Q: Which surface of the target does the binder cover?

A: The site is a patch of strands, with neighbouring loops and short helical stretches, on a DUF3168 domain-containing protein from Streptosporangiales. All the structures and binding outcomes here are computed predictions, and none comes from an assay.

Q: The target sequence is: MATLDALRLLTDALRADAALAGLVGDRVYTVLPKDKTFPLIRVVRWGGDLDTRIPGLVWLDRADFQIDAWATRQLQVYDVARCCVEALVERLPGRRPGGVVTASSVTSLATELDADFTPVLHRARIQATVTAHP

The starting design, a 69-residue minibinder, is: QKITKEYLEELYKKLKNLFQKQIEKNKGEIAKQLKKLMKDFAEHFEYFIKKGKYDNLKDSIEATIDYLQ

This is the structural model for those sequences.
Amino acid sequence: MATLDALRLLTDALRADAALAGLVGDRVYTVLPKDKTFPLIRVVRWGGDLDTRIPGLVWLDRADFQIDAWATRQLQVYDVARCCVEALVERLPGRRPGGVVTASSVTSLATELDADFTPVLHRARIQATVTAHP
Amino acid sequence: QKITKEYLEELYKKLKNLFQKQIEKNKGEIAKQLKKLMKDFAEHFEYFIKKGKYDNLKDSIEATIDYLQ
Repeated sequence: MATLDALRLLTDALRADAALAGLVGDRVYTVLPKDKTFPLIRVVRWGGDLDTRIPGLVWLDRADFQIDAWATRQLQVYDVARCCVEALVERLPGRRPGGVVTASSVTSLATELDADFTPVLHRARIQATVTAHP
Repeated sequence: QKITKEYLEELYKKLKNLFQKQIEKNKGEIAKQLKKLMKDFAEHFEYFIKKGKYDNLKDSIEATIDYLQ
């Protein structure tokens, strides 16, 4: 059984989400570009490579993600984050190109100022768990 | 276009039965992970039933039943 690419499945699904695309376009990344247009989203898989799979049963992958949204305005980053949570929880489960998302959940959402950027940006940080199979 | 709660409950019962067969067939850590997945599915199912969001729930359950069979 081939290994599911849960990161690609998730990023493709977020890019294809019409409501989220209305806010960020196709600016959903795994590695941030040098020249950035805001708002944008970055998706990072947690905990090393594929350590969330069920041992001995590689047909279901239980993957943890951090999803970051950045925007120049606070209300803008809130809107992106809310829309992203809706896409993750309510629209992501189902059949998709590249696999099936069986279940998804958001375990935390927090917002902050991100001083690693000049000028300072508003950042929303989302923790999510996605269960999927090919 | 009309997906009923009763149909989704039937699918969920079928999925639960498939998981239970796998739990009895397996031991130790695999059985524990399958029980954890069953708990996650129960919470997920209740959430979508309450929200009336039946389409994606149907798709995910049917696909997973087909995959496990």

Each candidate makes a change to the template, the best binder so far. How does Y67N, in helix 3, fare?

A: It ranks lower than the start. A small amide replaces an aromatic ring, but neither design can be placed reliably on the target, so contacts offer no explanation.

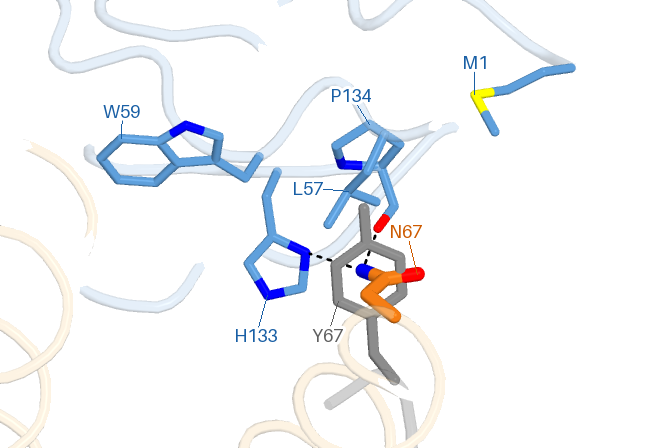
Y67N near target L57, W59, H133 and P134, with the old side chain gray, the new one orange and target residues blue. In every panel, a dashed line is a polar contact in that particular model; the text goes by what most predictions agree on, which may be fewer bonds.

Q: What about L68Y next door?

A: That is predicted to impair binding, so the start remains the template. Tyrosine is bulkier and more polar than leucine, but the binder's placement is still too uncertain to interpret.

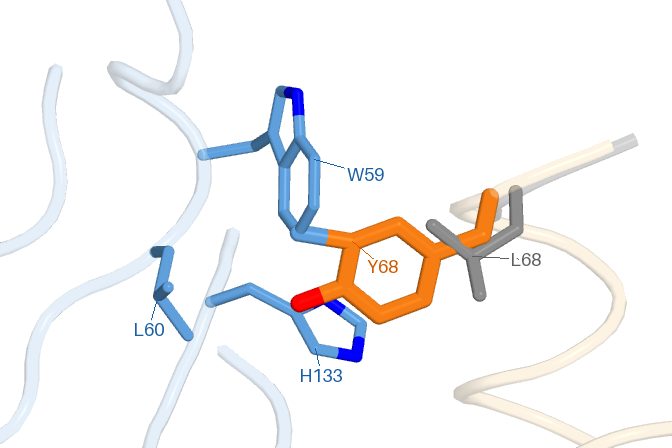
L68Y with target W59, L60 and H133.

Q: And H44Q, in helix 2?

A: It ranks far higher and becomes the template. The histidine design has no dependable placement, whereas Q44 rests against target P93 and A103 and hydrogen-bonds to the backbone of target T102 and S104. Its flexible amide, both donor and acceptor, probably suits this strand better than a rigid ring does.

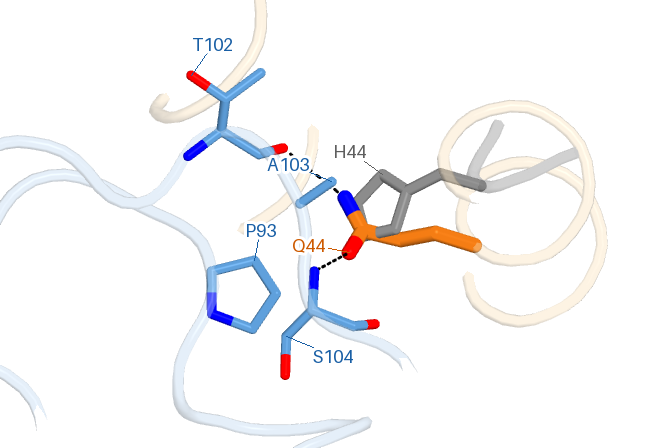
H44Q with target P93, T102, A103 and S104.

Q: What does Q33L do in the same helix?

A: The candidate ranks lower. Q33 hydrogen-bonds to target R62, while leucine lies against target D49, T52 and R62, and binder L37 gains contact with target L60 and R62. A hydrocarbon side chain may be a poor match for such polar neighbours.

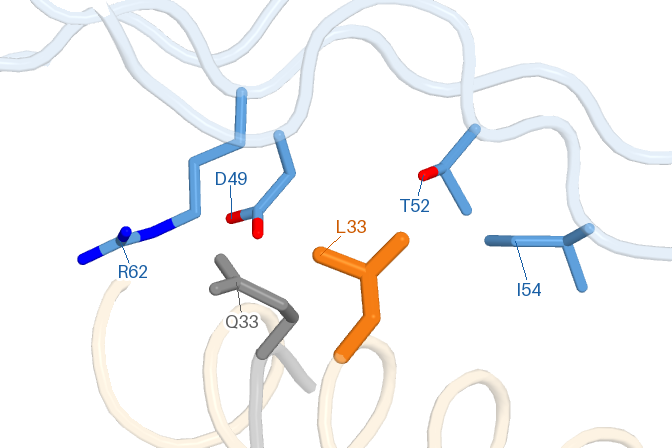
Q33L with target D49, T52, I54 and R62.

Q: How about N56S, in helix 3?

A: The ranking is about level, and N56 stays. The shorter serine loses asparagine's hydrogen bonds to the backbone of target R91 and P93, and binder K53 loses its salt bridge to target E90. The contacts do not show why this costs so little.

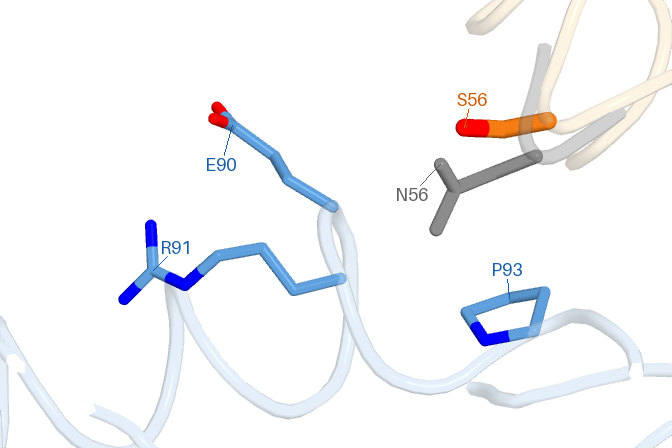
N56S with target E90, R91 and P93.

Q: What happens with F48L, in helix 2?

A: It is predicted to improve binding and joins H44Q in the template. Phenylalanine touches target V89, E90 and P93, and leucine keeps the E90 and P93 contacts. Binder F41 leaves target T102, and binder K53 loses its salt bridge. Losses alone do not explain a gain, though the smaller side chain may fit more comfortably.

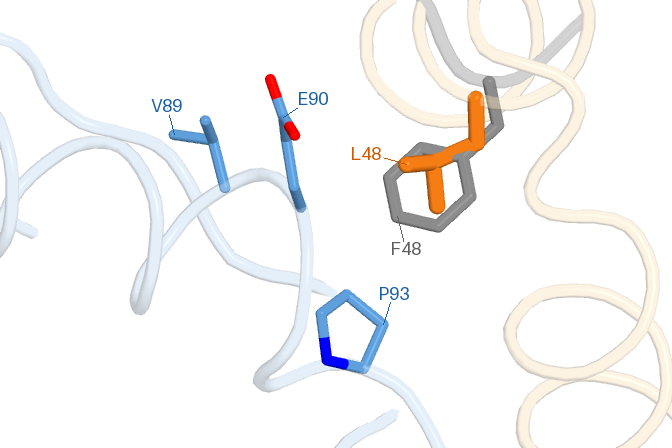
F48L with target V89, E90 and P93.

Q: And S60V, in helix 3?

A: This ranks far lower. Serine sits against target P93, and valine also reaches target G94 and T102. Binder F41 and K51 gain contacts, but hydrogen bonds disappear from binder Q33, Q44 and N56 to target R62, T102 and R91, respectively. The branched side chain probably shifts the binder out of position.

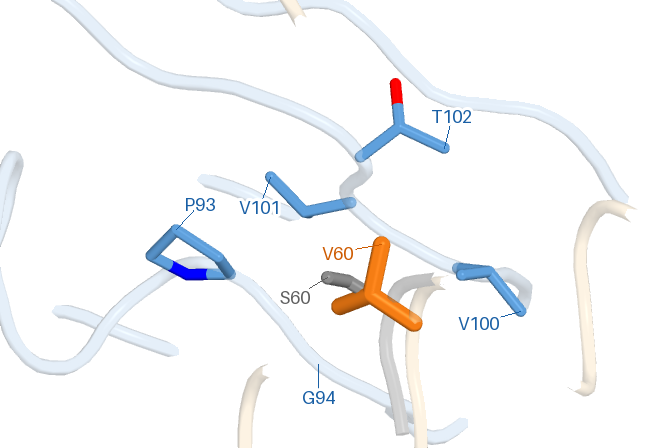
S60V with target P93, G94 and T102.

Q: How does Q44Y compare with the template?

A: It is predicted to impair binding greatly. Tyrosine lies against target P93, A103 and S104 but makes none of glutamine's backbone hydrogen bonds. Binder Q33 loses its bond too, and new contacts from binder F19, L37 and F41 do not compensate. As with histidine, a ring seems unable to do the amide's job.

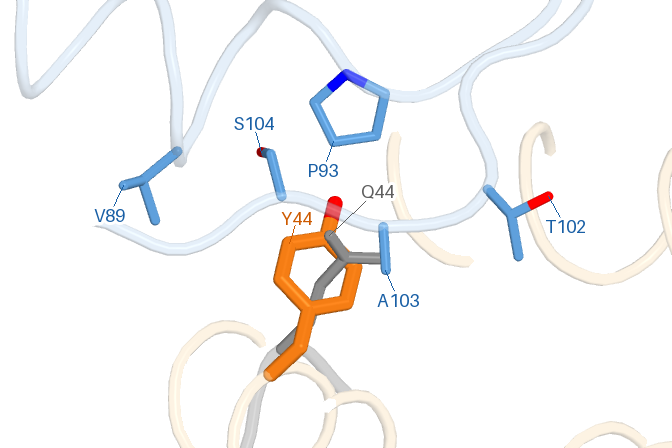
Q44Y with target P93, T102, A103 and S104.

Q: What comes of A63G, in helix 3?

A: It ranks higher, making the template H44Q/F48L/A63G. Alanine presses against target R95 and V100, which glycine only grazes. Binder F41, K51 and D59 now meet target T102, E90 and R95, respectively, while binder I30 leaves target I54. Glycine usually destabilizes a helix, but removing the methyl may let this one settle closer.

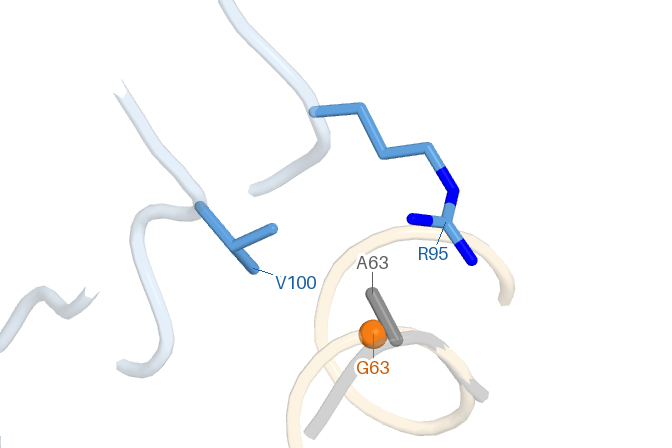
A63G with target R95 and V100.

Q: And K53L, in the loop before helix 3?

A: That candidate ranks lower. Lysine only brushes target E90, while leucine sits against it. Binder Y67 gains target L60, but binder L48 loses target P93 and binder K51 loses target E90. Replacing a positive charge with hydrocarbon beside an acidic residue is plausibly unfavorable.

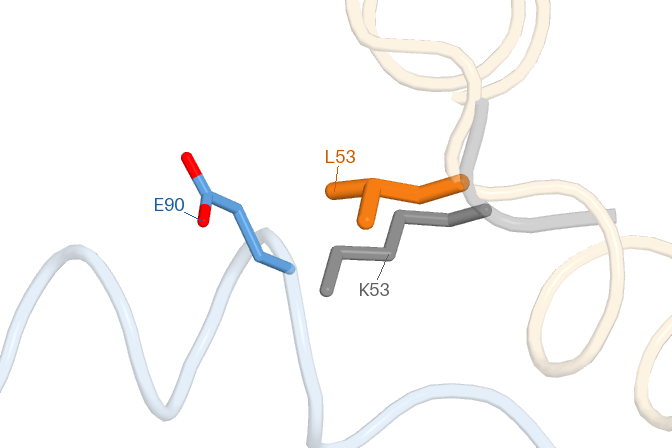
K53L with target E90.

Q: What does S60V do now that G63 is present?

A: Again it ranks far lower. Both serine and valine touch target P93 and T102, but binder L37 moves from target T131 to L60, and the bonds from binder Q33 and Q44 to target R62 and T102 vanish again. The repeat suggests that there is little spare room here.

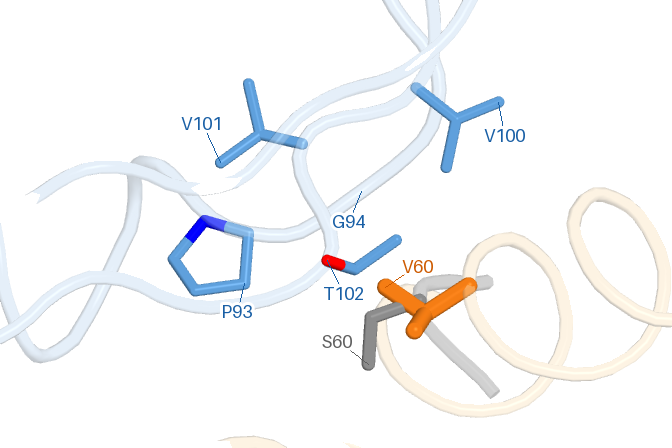
S60V with target P93, G94, V100 and T102.

Q: How about I30A, in helix 2?

A: Predicted binding is essentially unchanged, and the template keeps I30. Isoleucine rests on target P55, whereas alanine scarcely reaches target I54 and P55, so that contact appears to contribute little.

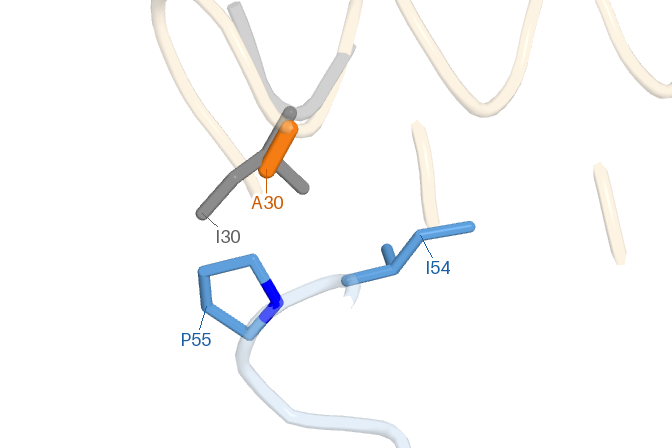
I30A with target I54 and P55.

Q: And Q22Y, in helix 1?

A: It ranks about the same and is not kept. Glutamine touches target L57, and tyrosine touches target W59 instead, perhaps an even trade between hydrophobic neighbours.

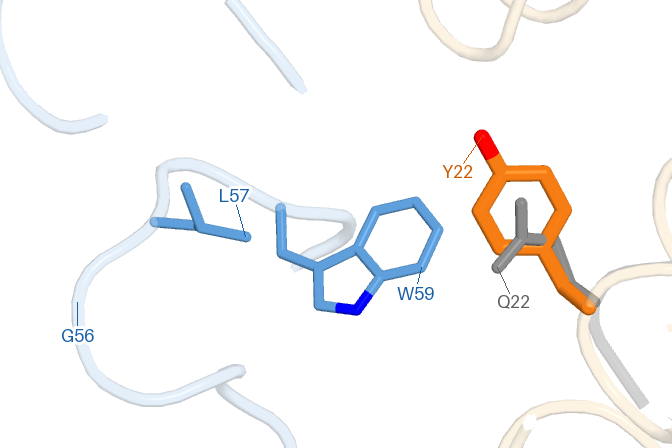
Q22Y with target G56, L57 and W59.

Q: How does Q33L fare on the current template?

A: Once more it is predicted to impair binding. Leucine trades the hydrogen bond to target R62 for nonpolar contact with target I54 and R62, and binder L37 also meets that arginine. The position seems to prefer a polar side chain.

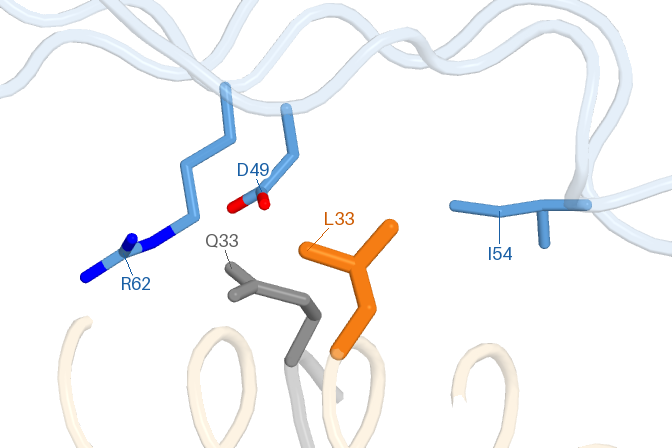
Q33L with target D49, I54 and R62.

Q: What about L37V, a turn further along?

A: The ranking hardly moves, so L37 stays. Valine keeps leucine's contact with target T131 and adds target R62, while binder Q33 loses its hydrogen bond. Losing that bond is therefore not always costly, and it may not be the whole explanation for Q33L.

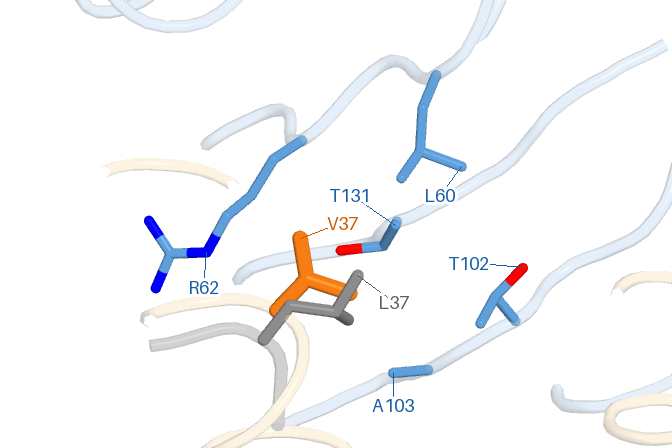
L37V with target L60, R62 and T131.

Q: And E62R, in the binder's helix 3?

A: It comes out about even and is left aside. Glutamate only skims target R95, and arginine finds no lasting partner on the target, which probably explains why reversing the charge is tolerated.

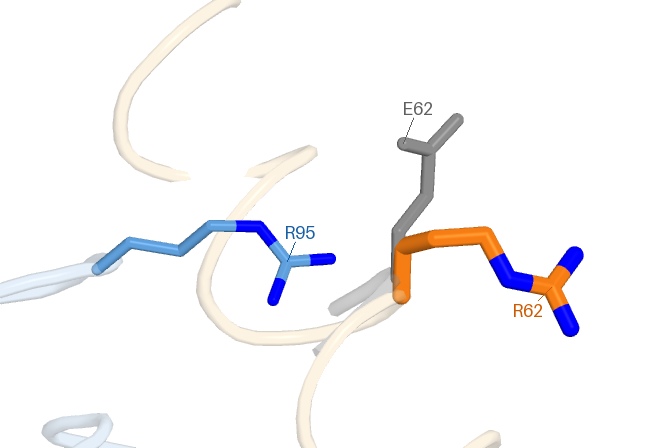
Binder E62R with target R95.

Q: What does K53R do in the loop?

A: It leaves predicted binding much as it is, so K53 stays. Arginine turns a glancing contact with target E90 into a salt bridge, but approaches the positive target R91. Binder Y47 loses its hydrogen bond to target E90, while binder Y67 gains target L60. These effects may cancel.

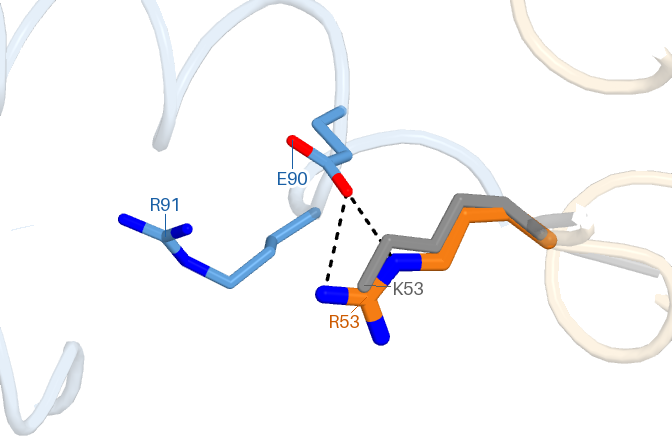
K53R with target E90 and R91.

Q: Which design is best overall?

A: H44Q/F48L/A63G ranks far higher than the start and has a confidently predicted interface. Its sequence is: QKITKEYLEELYKKLKNLFQKQIEKNKGEIAKQLKKLMKDFAEQFEYLIKKGKYDNLKDSIEGTIDYLQ

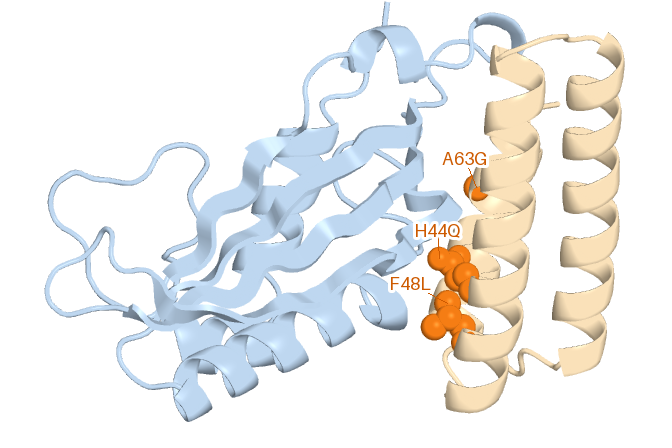
The final complex, with the target pale blue, the binder pale orange and the H44Q/F48L/A63G changes as orange spheres.

Q: So what does this target want from a binder?

A: The predictions favor, above all, glutamine at binder position 44, where it bonds to the backbone of target T102 and S104. They also favor modest side chains facing target E90 to T102: leucine over phenylalanine at binder position 48, serine over valine at 60, and glycine over alanine at 63.

In the model, polar groups meet the target's charges: binder Q33 and D40 pair with target R62, binder Y47 with target E90, and binder D66 with target R95. Binder T64 bonds to target T102 and H133, while binder L34, Y67 and L68 cover target I54, W59 and L57, though several of these positions are never varied.

The predictions argue against a ring at binder position 44, valine at 60, and leucine at 33 or 53, beside charged target residues. Added contact alone does not earn a higher rank, especially when it comes at the expense of the hydrogen bonds from binder Q44 to the target's backbone.